The target was transketolase from Enterobacterales.

Target sequence: MKAIALYRAAIVTLREGDDIALVATGSTVHEIVDAAQMLADAGIQAKVVSVPSLRPCDTAALLAALKPCKAVITVEEHNVNGGVGSLVAEVLAEAGVGIPLKRLGDPGW

Starting nanobody, numbered sequentially rather than by an antibody scheme: QLQLVESGGGLVQAGGSMRLSCAASRNVVAIIVGWHRQAPGKQRELVAKIDIVGTYYADSVKGRFTISRDNTKNTVYLQMNSLKVEDTAVYYCAAEFFYSPGPYWGQGTQVTVSS

Backbone model:
Amino acid sequence: MKAIALYRAAIVTLREGDDIALVATGSTVHEIVDAAQMLADAGIQAKVVSVPSLRPCDTAALLAALKPCKAVITVEEHNVNGGVGSLVAEVLAEAGVGIPLKRLGDPGW
Amino acid sequence: QLQLVESGGGLVQAGGSMRLSCAASRNVVAIIVGWHRQAPGKQRELVAKIDIVGTYYADSVKGRFTISRDNTKNTVYLQMNSLKVEDTAVYYCAAEFFYSPGPYWGQGTQVTVSS
Repeated sequence: MKAIALYRAAIVTLREGDDIALVATGSTVHEIVDAAQMLADAGIQAKVVSVPSLRPCDTAALLAALKPCKAVITVEEHNVNGGVGSLVAEVLAEAGVGIPLKRLGDPGW
Repeated sequence: QLQLVESGGGLVQAGGSMRLSCAASRNVVAIIVGWHRQAPGKQRELVAKIDIVGTYYADSVKGRFTISRDNTKNTVYLQMNSLKVEDTAVYYCAAEFFYSPGPYWGQGTQVTVSS
């Protein structure tokens, strides 16, 4: 039971990088994989983090993955409210971690 | 200090074309760059943006305006075709960068479309 819950909550690091972290869930993961390659071509080493489940989520592992990065960008297809960006914002804020966060969504700017 | 400089505005006849440019004063990669406009007596509105995953256009400009990026020049362009009188506004470039809190705004460039 504990192992099953931890497995479902696990985050997946698809690419290592120490400049920024790109975070997405579900169908938008392929977009951040593509963006990471574009950023590498521009000299930016992006960590790519997939969060398959927002509830439950292993938030300690998420924090550990994001903390070494200088900034975090979350990507969502639509409204940025209540999604992966909100989860990341909550995790960073509750830990007192002040690295910059930008939540990308449509139209969100 | 990081600054955005717009250029390319001016007077153009309705139906005409114009290209705006936005150059950053330092060679930095933007996470978002875009264009807003403000017509007299109106609220500023987002016209187009380009970020690390895609582009967005306001409904009023879809099919007529195209945003593009030249990473070798650290410059973003707004190509404006089939211009209408209602496109008359001050156009502002805005950007957000990875490690610097933003947004940063340019000074604006006037676009006037005459009938």

Every structure and binding outcome described here was computed, not measured.

The first variant made the binder edits I32M, V53N and Y99F. In CDR1, I32 had touched target L104 and W109; in CDR2, V53 had touched target E31 and V75; and in CDR3, Y99 had touched target I20, K70 and A71. The edits were expected to hurt binding, so the starting design remained the parent sequence, the best design so far. The binder adopted a different pose, with F99 against target A71, I73, P100 and K102, while M32 and N53 found no stable partners. Losing those two nonpolar patches may have been the cost.

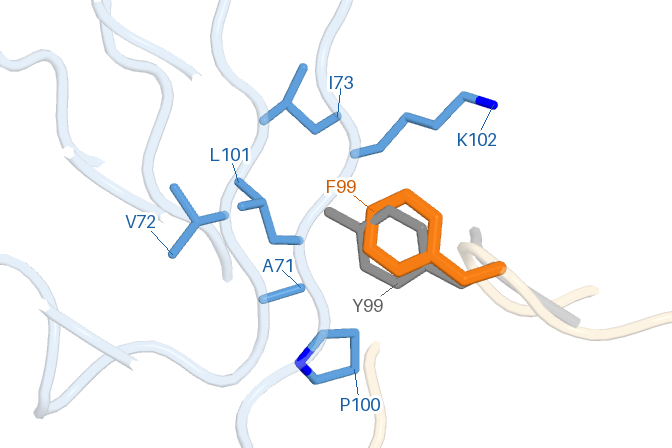
Y99F near target A71, I73, P100 and K102, with the old binder overlaid on the new pose, the old side chain gray, the new one orange and target residues blue. Here and below, any dashes link polar atoms that lie close in one sampled model; the discussion ignores those that don't recur across predictions.

Next came F98Y, Y99D and S100T, all in CDR3. F98 had rested on target I20, L39, I44 and I73, Y99 on target I20, K70 and A71, and S100 had no lasting contact. This combination was expected to help and became the parent sequence. Y98 met target I20, I44 and A71, while D99 and T100 stayed free. Elsewhere, binder V29 reached target A42, and binder K49 hydrogen-bonded to the backbone of target G108, gains that may have outweighed the lost packing.

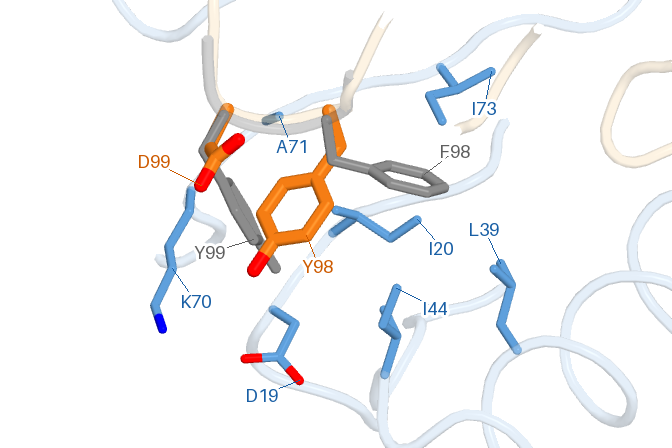
F98Y and Y99D beside target I20, L39, I44, K70, A71 and I73.

V29I, I31D and V53G followed. V29 had contacted target A42 and I44, I31 target I73 and K102, and V53 target E31 and V75. These edits were expected to help too, and were carried forward. I29 now lay on target M38 and L39, D31 had no steady partner, and G53 only grazed its old ones. Binder I52 shifted toward target E31, I32 and V75. The larger I29 may have suited the nonpolar helix face, although the contacts did not fully explain the gain.

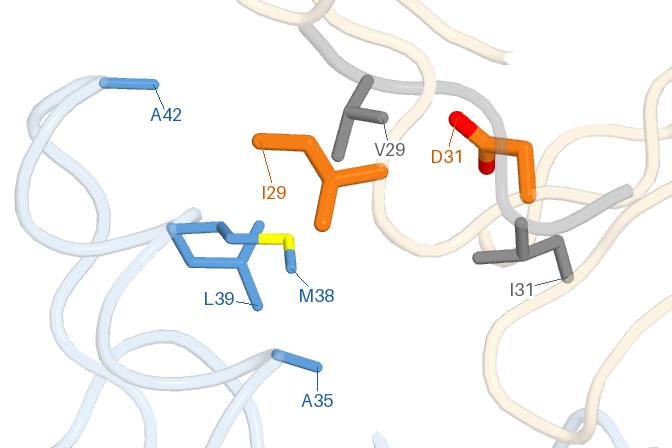
V29I and I31D with target A35, M38, L39 and A42, the old binder overlaid on the new pose.

G53V, F97P and P103I replaced residues that had only brushed the target: G53 at E31 and V75, F97 at K102, and P103 at W109. Expected to help, the variant became the new parent sequence. V53 regained its packing on target E31 and V75, I103 settled against target W109, and P97 remained marginal. Binder I52 returned to target L22, M38 and I73. The branched nonpolar side chains probably filled space that glycine and proline had left open.

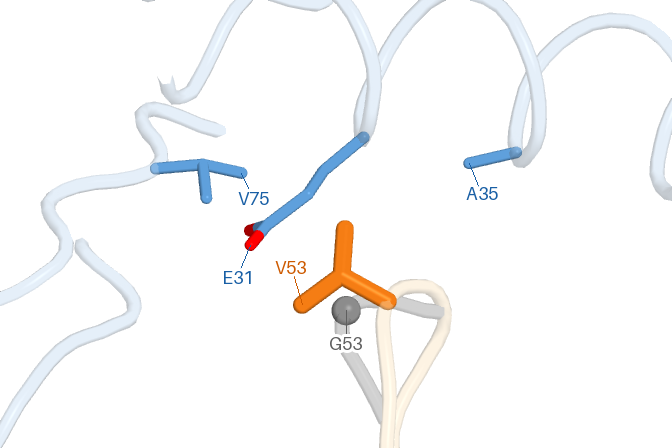
G53V with target E31, A35 and V75, the old binder overlaid on the new pose.

Another variant combined I29F, A30M and D51W. I29 had sat on target M38 and L39, A30 had skimmed target I20, L39 and I73, and D51 had leaned on target L104. The set was expected to hurt badly. F29 touched target L39 and A42, M30 target I20, L39 and I44, and W51 target I73, V75 and L104. Binder I52, however, lost target L22, M38 and I73, suggesting that the added bulk displaced it.

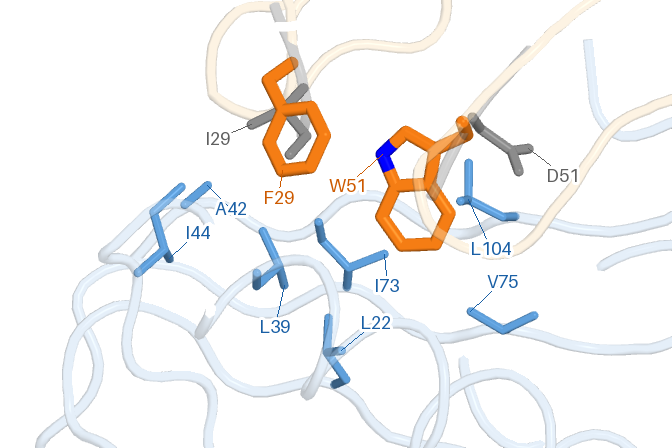
I29F and D51W among target L39, A42, I73, V75 and L104.

I29L was then tried with G34I and K49T. I29 had contacted target M38 and L39, while G34 lightly touched target W109 and K49 lay against it. These edits were expected to hurt considerably. L29 kept the same partners, but I34 and T49 made no stable contact, and binder I32 and H36 both lost target W109. The likely problem was disruption of the cradle around that tryptophan.

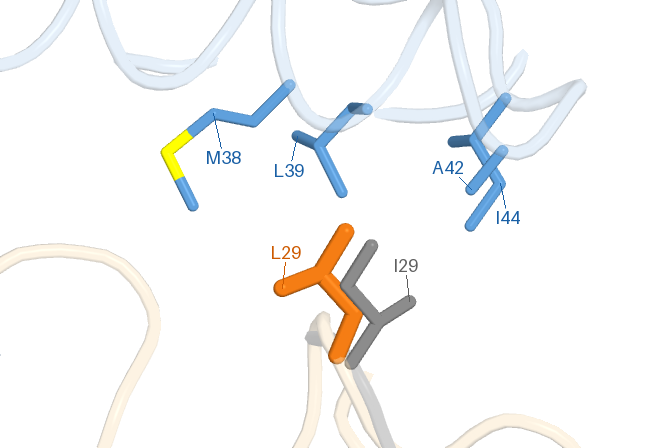
I29L beside target M38, L39, A42 and I44.

The next edits were I29V, I32V and Y98R. In the parent sequence, I29 touched target M38 and L39, I32 target L104 and W109, and Y98 target I20, A71 and I73. Together they were expected to hurt. V29 held its contacts, but V32 kept only target W109 and R98 only target I20. A flexible, charged arginine was probably a poor substitute for a ring on this nonpolar surface.

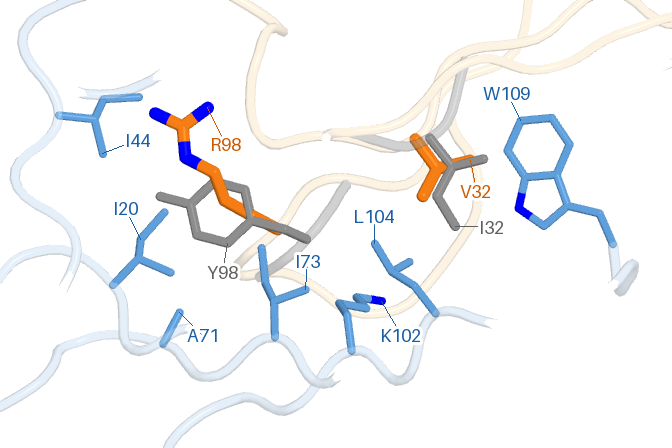
Y98R and I32V with target I20, A71, I73, L104 and W109.

I29M, I52M and A94L came together. I29 had rested on target M38 and L39, I52 had nestled among target L22, A35, M38, I73 and L104, and A94 in CDR3 had touched target W109. This variant was expected to hurt severely. M29 and L94 retained their partners, M52 traded target M38 and L104 for L39, and binder E96 stopped packing against target W109. Leucine may have crowded the tryptophan, or methionine may have fitted the pocket at binder position 52 less well.

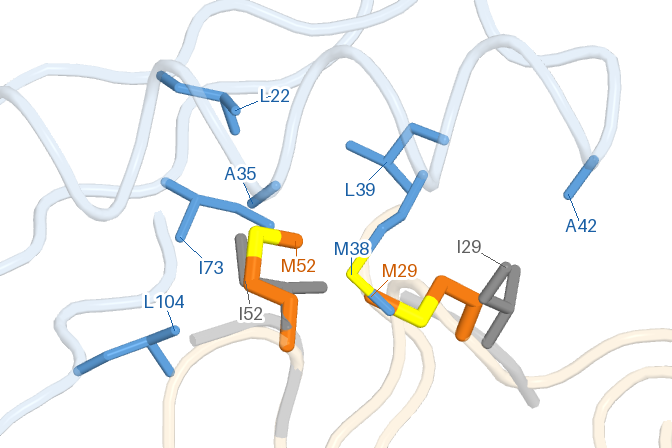
I52M and I29M among target L22, A35, M38, L39, I73 and L104.

I52M appeared again with I32N and A94V. I52 had filled its nonpolar pocket, I32 had spanned target L104 and W109, and A94 had adjoined target W109. Here too the edits were expected to hurt greatly. N32 lost target L104, M52 lost target M38, and V94 stayed on target W109. A polar residue at binder position 32 or extra bulk at 94 could have contributed, so methionine alone could not be blamed.

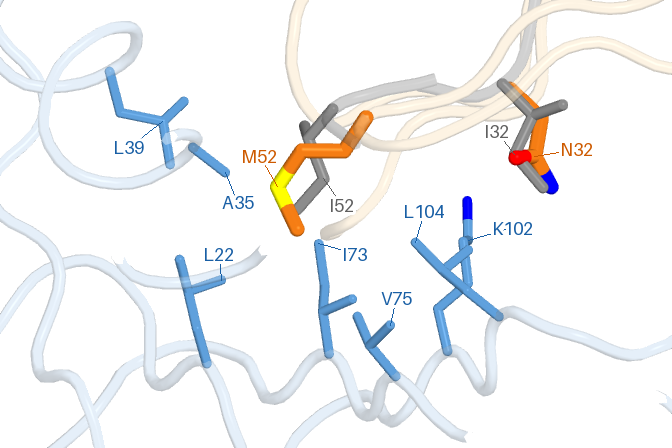
I52M and I32N near target L22, A35, I73 and L104.

I32P, A94L and Y98M altered two neighbors of target W109, of which I32 also touched target L104, and the tyrosine covering target I20, A71 and I73. The trio was expected to hurt substantially. P32 and L94 touched only target W109, and M98 lay against target I73 and K102. Reduced nonpolar coverage and crowding at binder position 94 were both plausible causes.

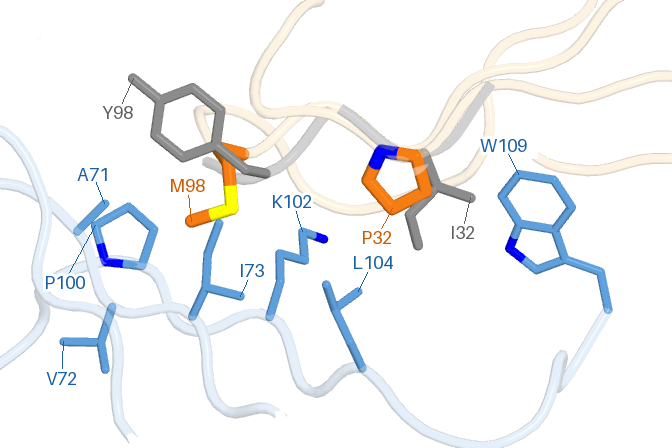
Y98M and I32P with target A71, I73, K102, L104 and W109.

G34R, V53K and Y98D introduced charges. G34 had grazed target W109, V53 had met target E31 and V75, and Y98 had covered target I20, A71 and I73. The changes were expected to hurt sharply, and no reliable binding pose emerged. There were no new contacts to interpret, but burying charges against largely nonpolar surfaces is generally costly.

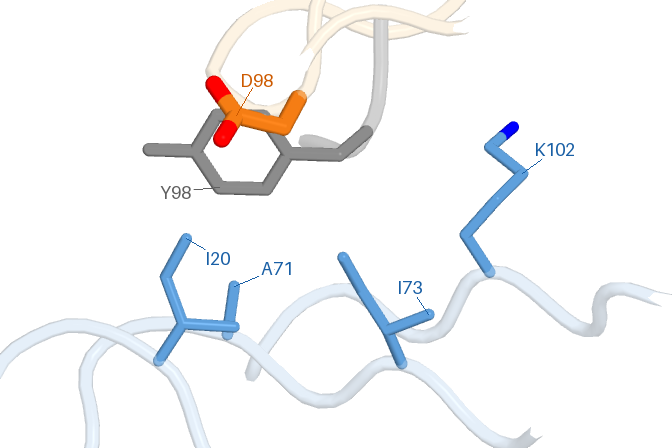
Y98D near target I20, A71, I73 and K102, with the variant overlaid on the parent's pose.

I52N, E96L and P101Q were tried next. I52 had occupied its pocket, and P101 had brushed target K102. E96 had lain against target K102 and W109, forming a salt bridge with the first and a hydrogen bond with the second. This set was expected to hurt heavily. The binder could not be placed with confidence, perhaps because it lost a nonpolar anchor and a charge pair at once.

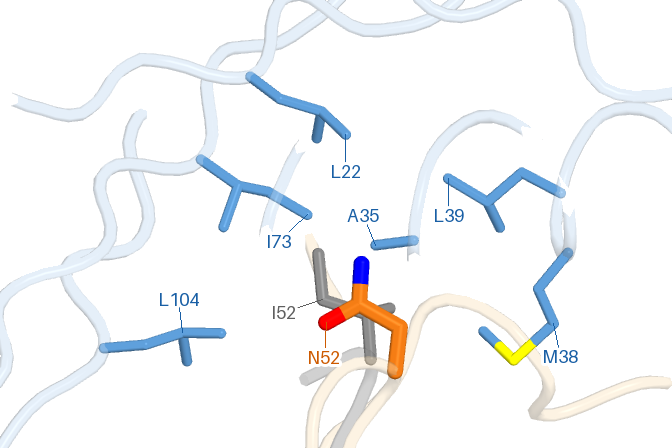
I52N among target L22, A35, M38, I73 and L104, with the variant overlaid on the parent's pose.

I32V, I52L and E96D changed the residue spanning target L104 and W109, the pocket residue, and the partner of target K102 and W109. They were expected to make little difference, and the parent sequence stood. V32 kept target W109, L52 touched target L22, A35, M38 and L39, and D96 preserved the salt bridge alone. Binder K49 gained hydrogen bonds to the backbone of target D106 and G108, which may have offset the losses.

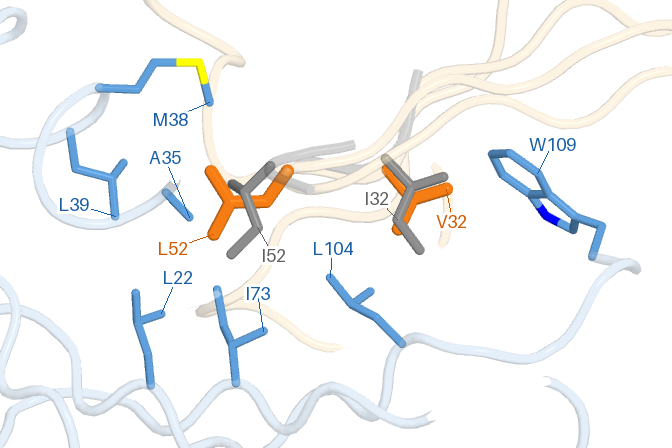
I52L and I32V with target L22, A35, M38, L39, L104 and W109.

I52L was also combined with K49R and D99S. I52 had sat in its pocket, K49 against target W109, and D99, in this parent sequence, against target P100. This time the edits were expected to hurt. R49 kept target W109, L52 reached only target L22, A35 and L39, and S99 scarcely met target P100. Thinner pocket packing, without compensating hydrogen bonds, was a possible reason.

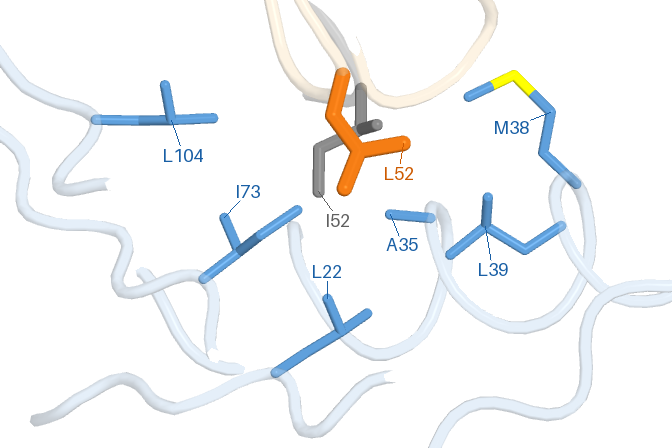
I52L among target L22, A35, M38, L39, I73 and L104.

K49S, A95S and Y98S followed. K49 had pressed on target W109, A95 had just reached it, and Y98 had covered target I20, A71 and I73. The serines were expected to hurt markedly. S49 still touched target W109, S95 had no stable contact, and S98 retained only target I73. Serine was probably too small to replace a tyrosine ring or lysine's long carbon chain.

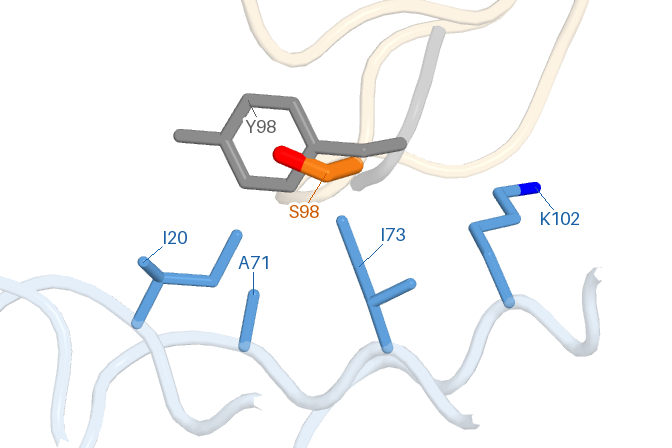
Y98S beside target I20, A71, I73 and K102.

K49L, I52D and A94Q replaced two residues touching target W109, along with the isoleucine in the pocket. They were expected to hurt badly, and the modelling gave no trustworthy pose. Aspartate would be hard to bury in that nonpolar pocket, though the other edits may also have mattered.

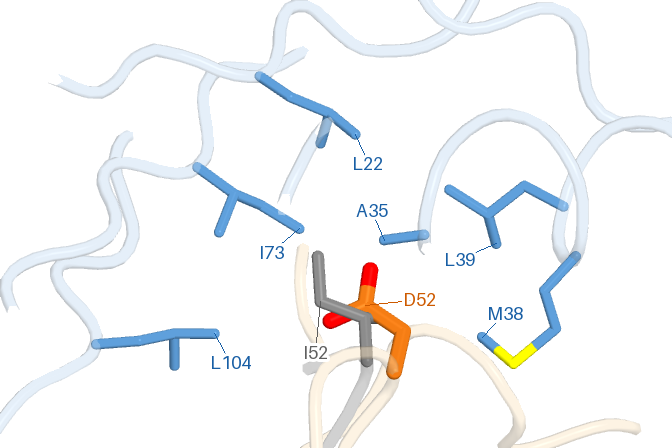
I52D among target L22, A35, M38, I73 and L104, with the variant overlaid on the parent's pose.

Within CDR3, P97Q, Y98D and I103W were combined. P97 had skimmed target K102, Y98 had lain on target I20, A71 and I73, and I103 on target W109. The variant was expected to hurt severely. Its pose was uncertain, as with the earlier Y98D variant, which was consistent with this nonpolar patch disfavoring a charge.

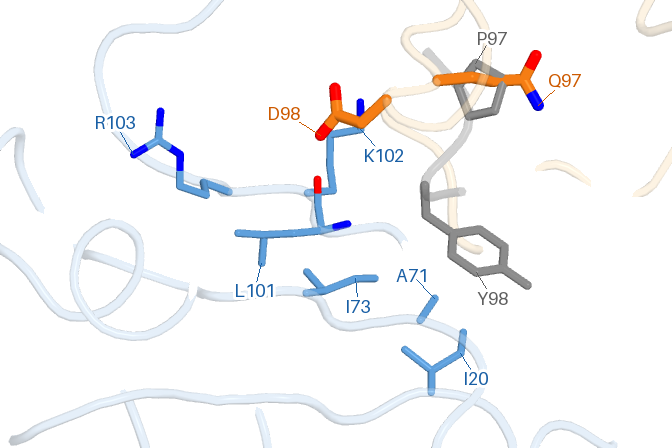
Y98D and P97Q near target I20, A71, I73 and K102, with the variant overlaid on the parent's pose.

A30L in CDR1 came with T100S and G102D in CDR3. A30 had lightly touched target I20, L39 and I73, T100 had grazed target K102, and G102 had no steady partner. These edits were expected to help and were kept. L30 packed against target I20, L39 and I44, S100 made a backbone hydrogen bond with target K102, and D102 stayed free. Better nonpolar filling and the new bond probably outweighed binder Y98's loss of target I73.

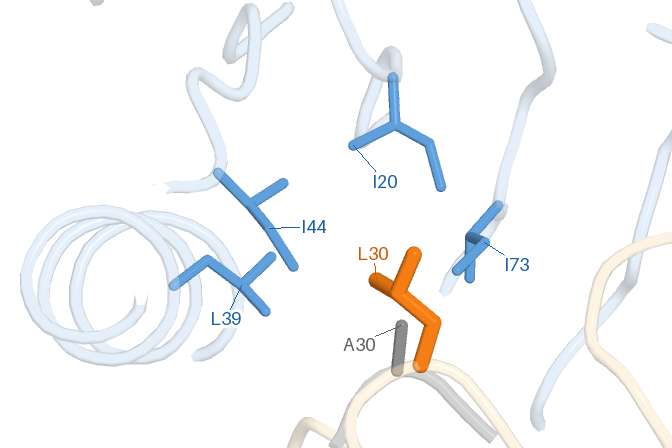
A30L among target I20, L39, I44 and I73.

That variant was the best overall, with a confidently modelled interface and far better predicted binding than the start. It carried V29I, A30L, I31D, F97P, F98Y, Y99D, G102D and P103I.

Final sequence: QLQLVESGGGLVQAGGSMRLSCAASRNVILDIVGWHRQAPGKQRELVAKIDIVGTYYADSVKGRFTISRDNTKNTVYLQMNSLKVEDTAVYYCAAEPYDSPDIYWGQGTQVTVSS

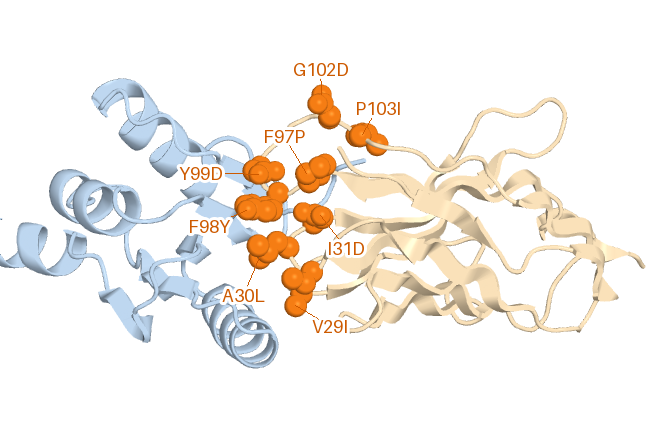
The whole final complex, with the target pale blue, the binder pale orange and side chains that differ from the start as orange spheres.

The predictions favored a binder that covered the target's nonpolar helix and strand surfaces with well-sized hydrophobic side chains. Binder I52 filled the pocket of target L22, A35, M38, I73 and L104, with V53 alongside. Binder I29 and L30 covered target I20, M38, L39 and I44, and an aromatic residue at binder position 98 suited target I20 and A71.

They also favored enclosing target W109 with binder I32, H36, L46 and the long side chain of K49, while keeping binder G34 and A94 small. An acid at binder position 96 paired with target K102, supported by the backbone hydrogen bond from binder S100. New aspartates were tolerated at binder positions 31, 99 and 102, where contact was sparse.

Variants were predicted to fare worse when they put polar residues or methionine at binder position 52, removed the ring at 98, replaced K49, enlarged 34 or 94, or added bulky rings at 29 and 51. Because edits always came in groups, each of these single-position preferences remained an inference.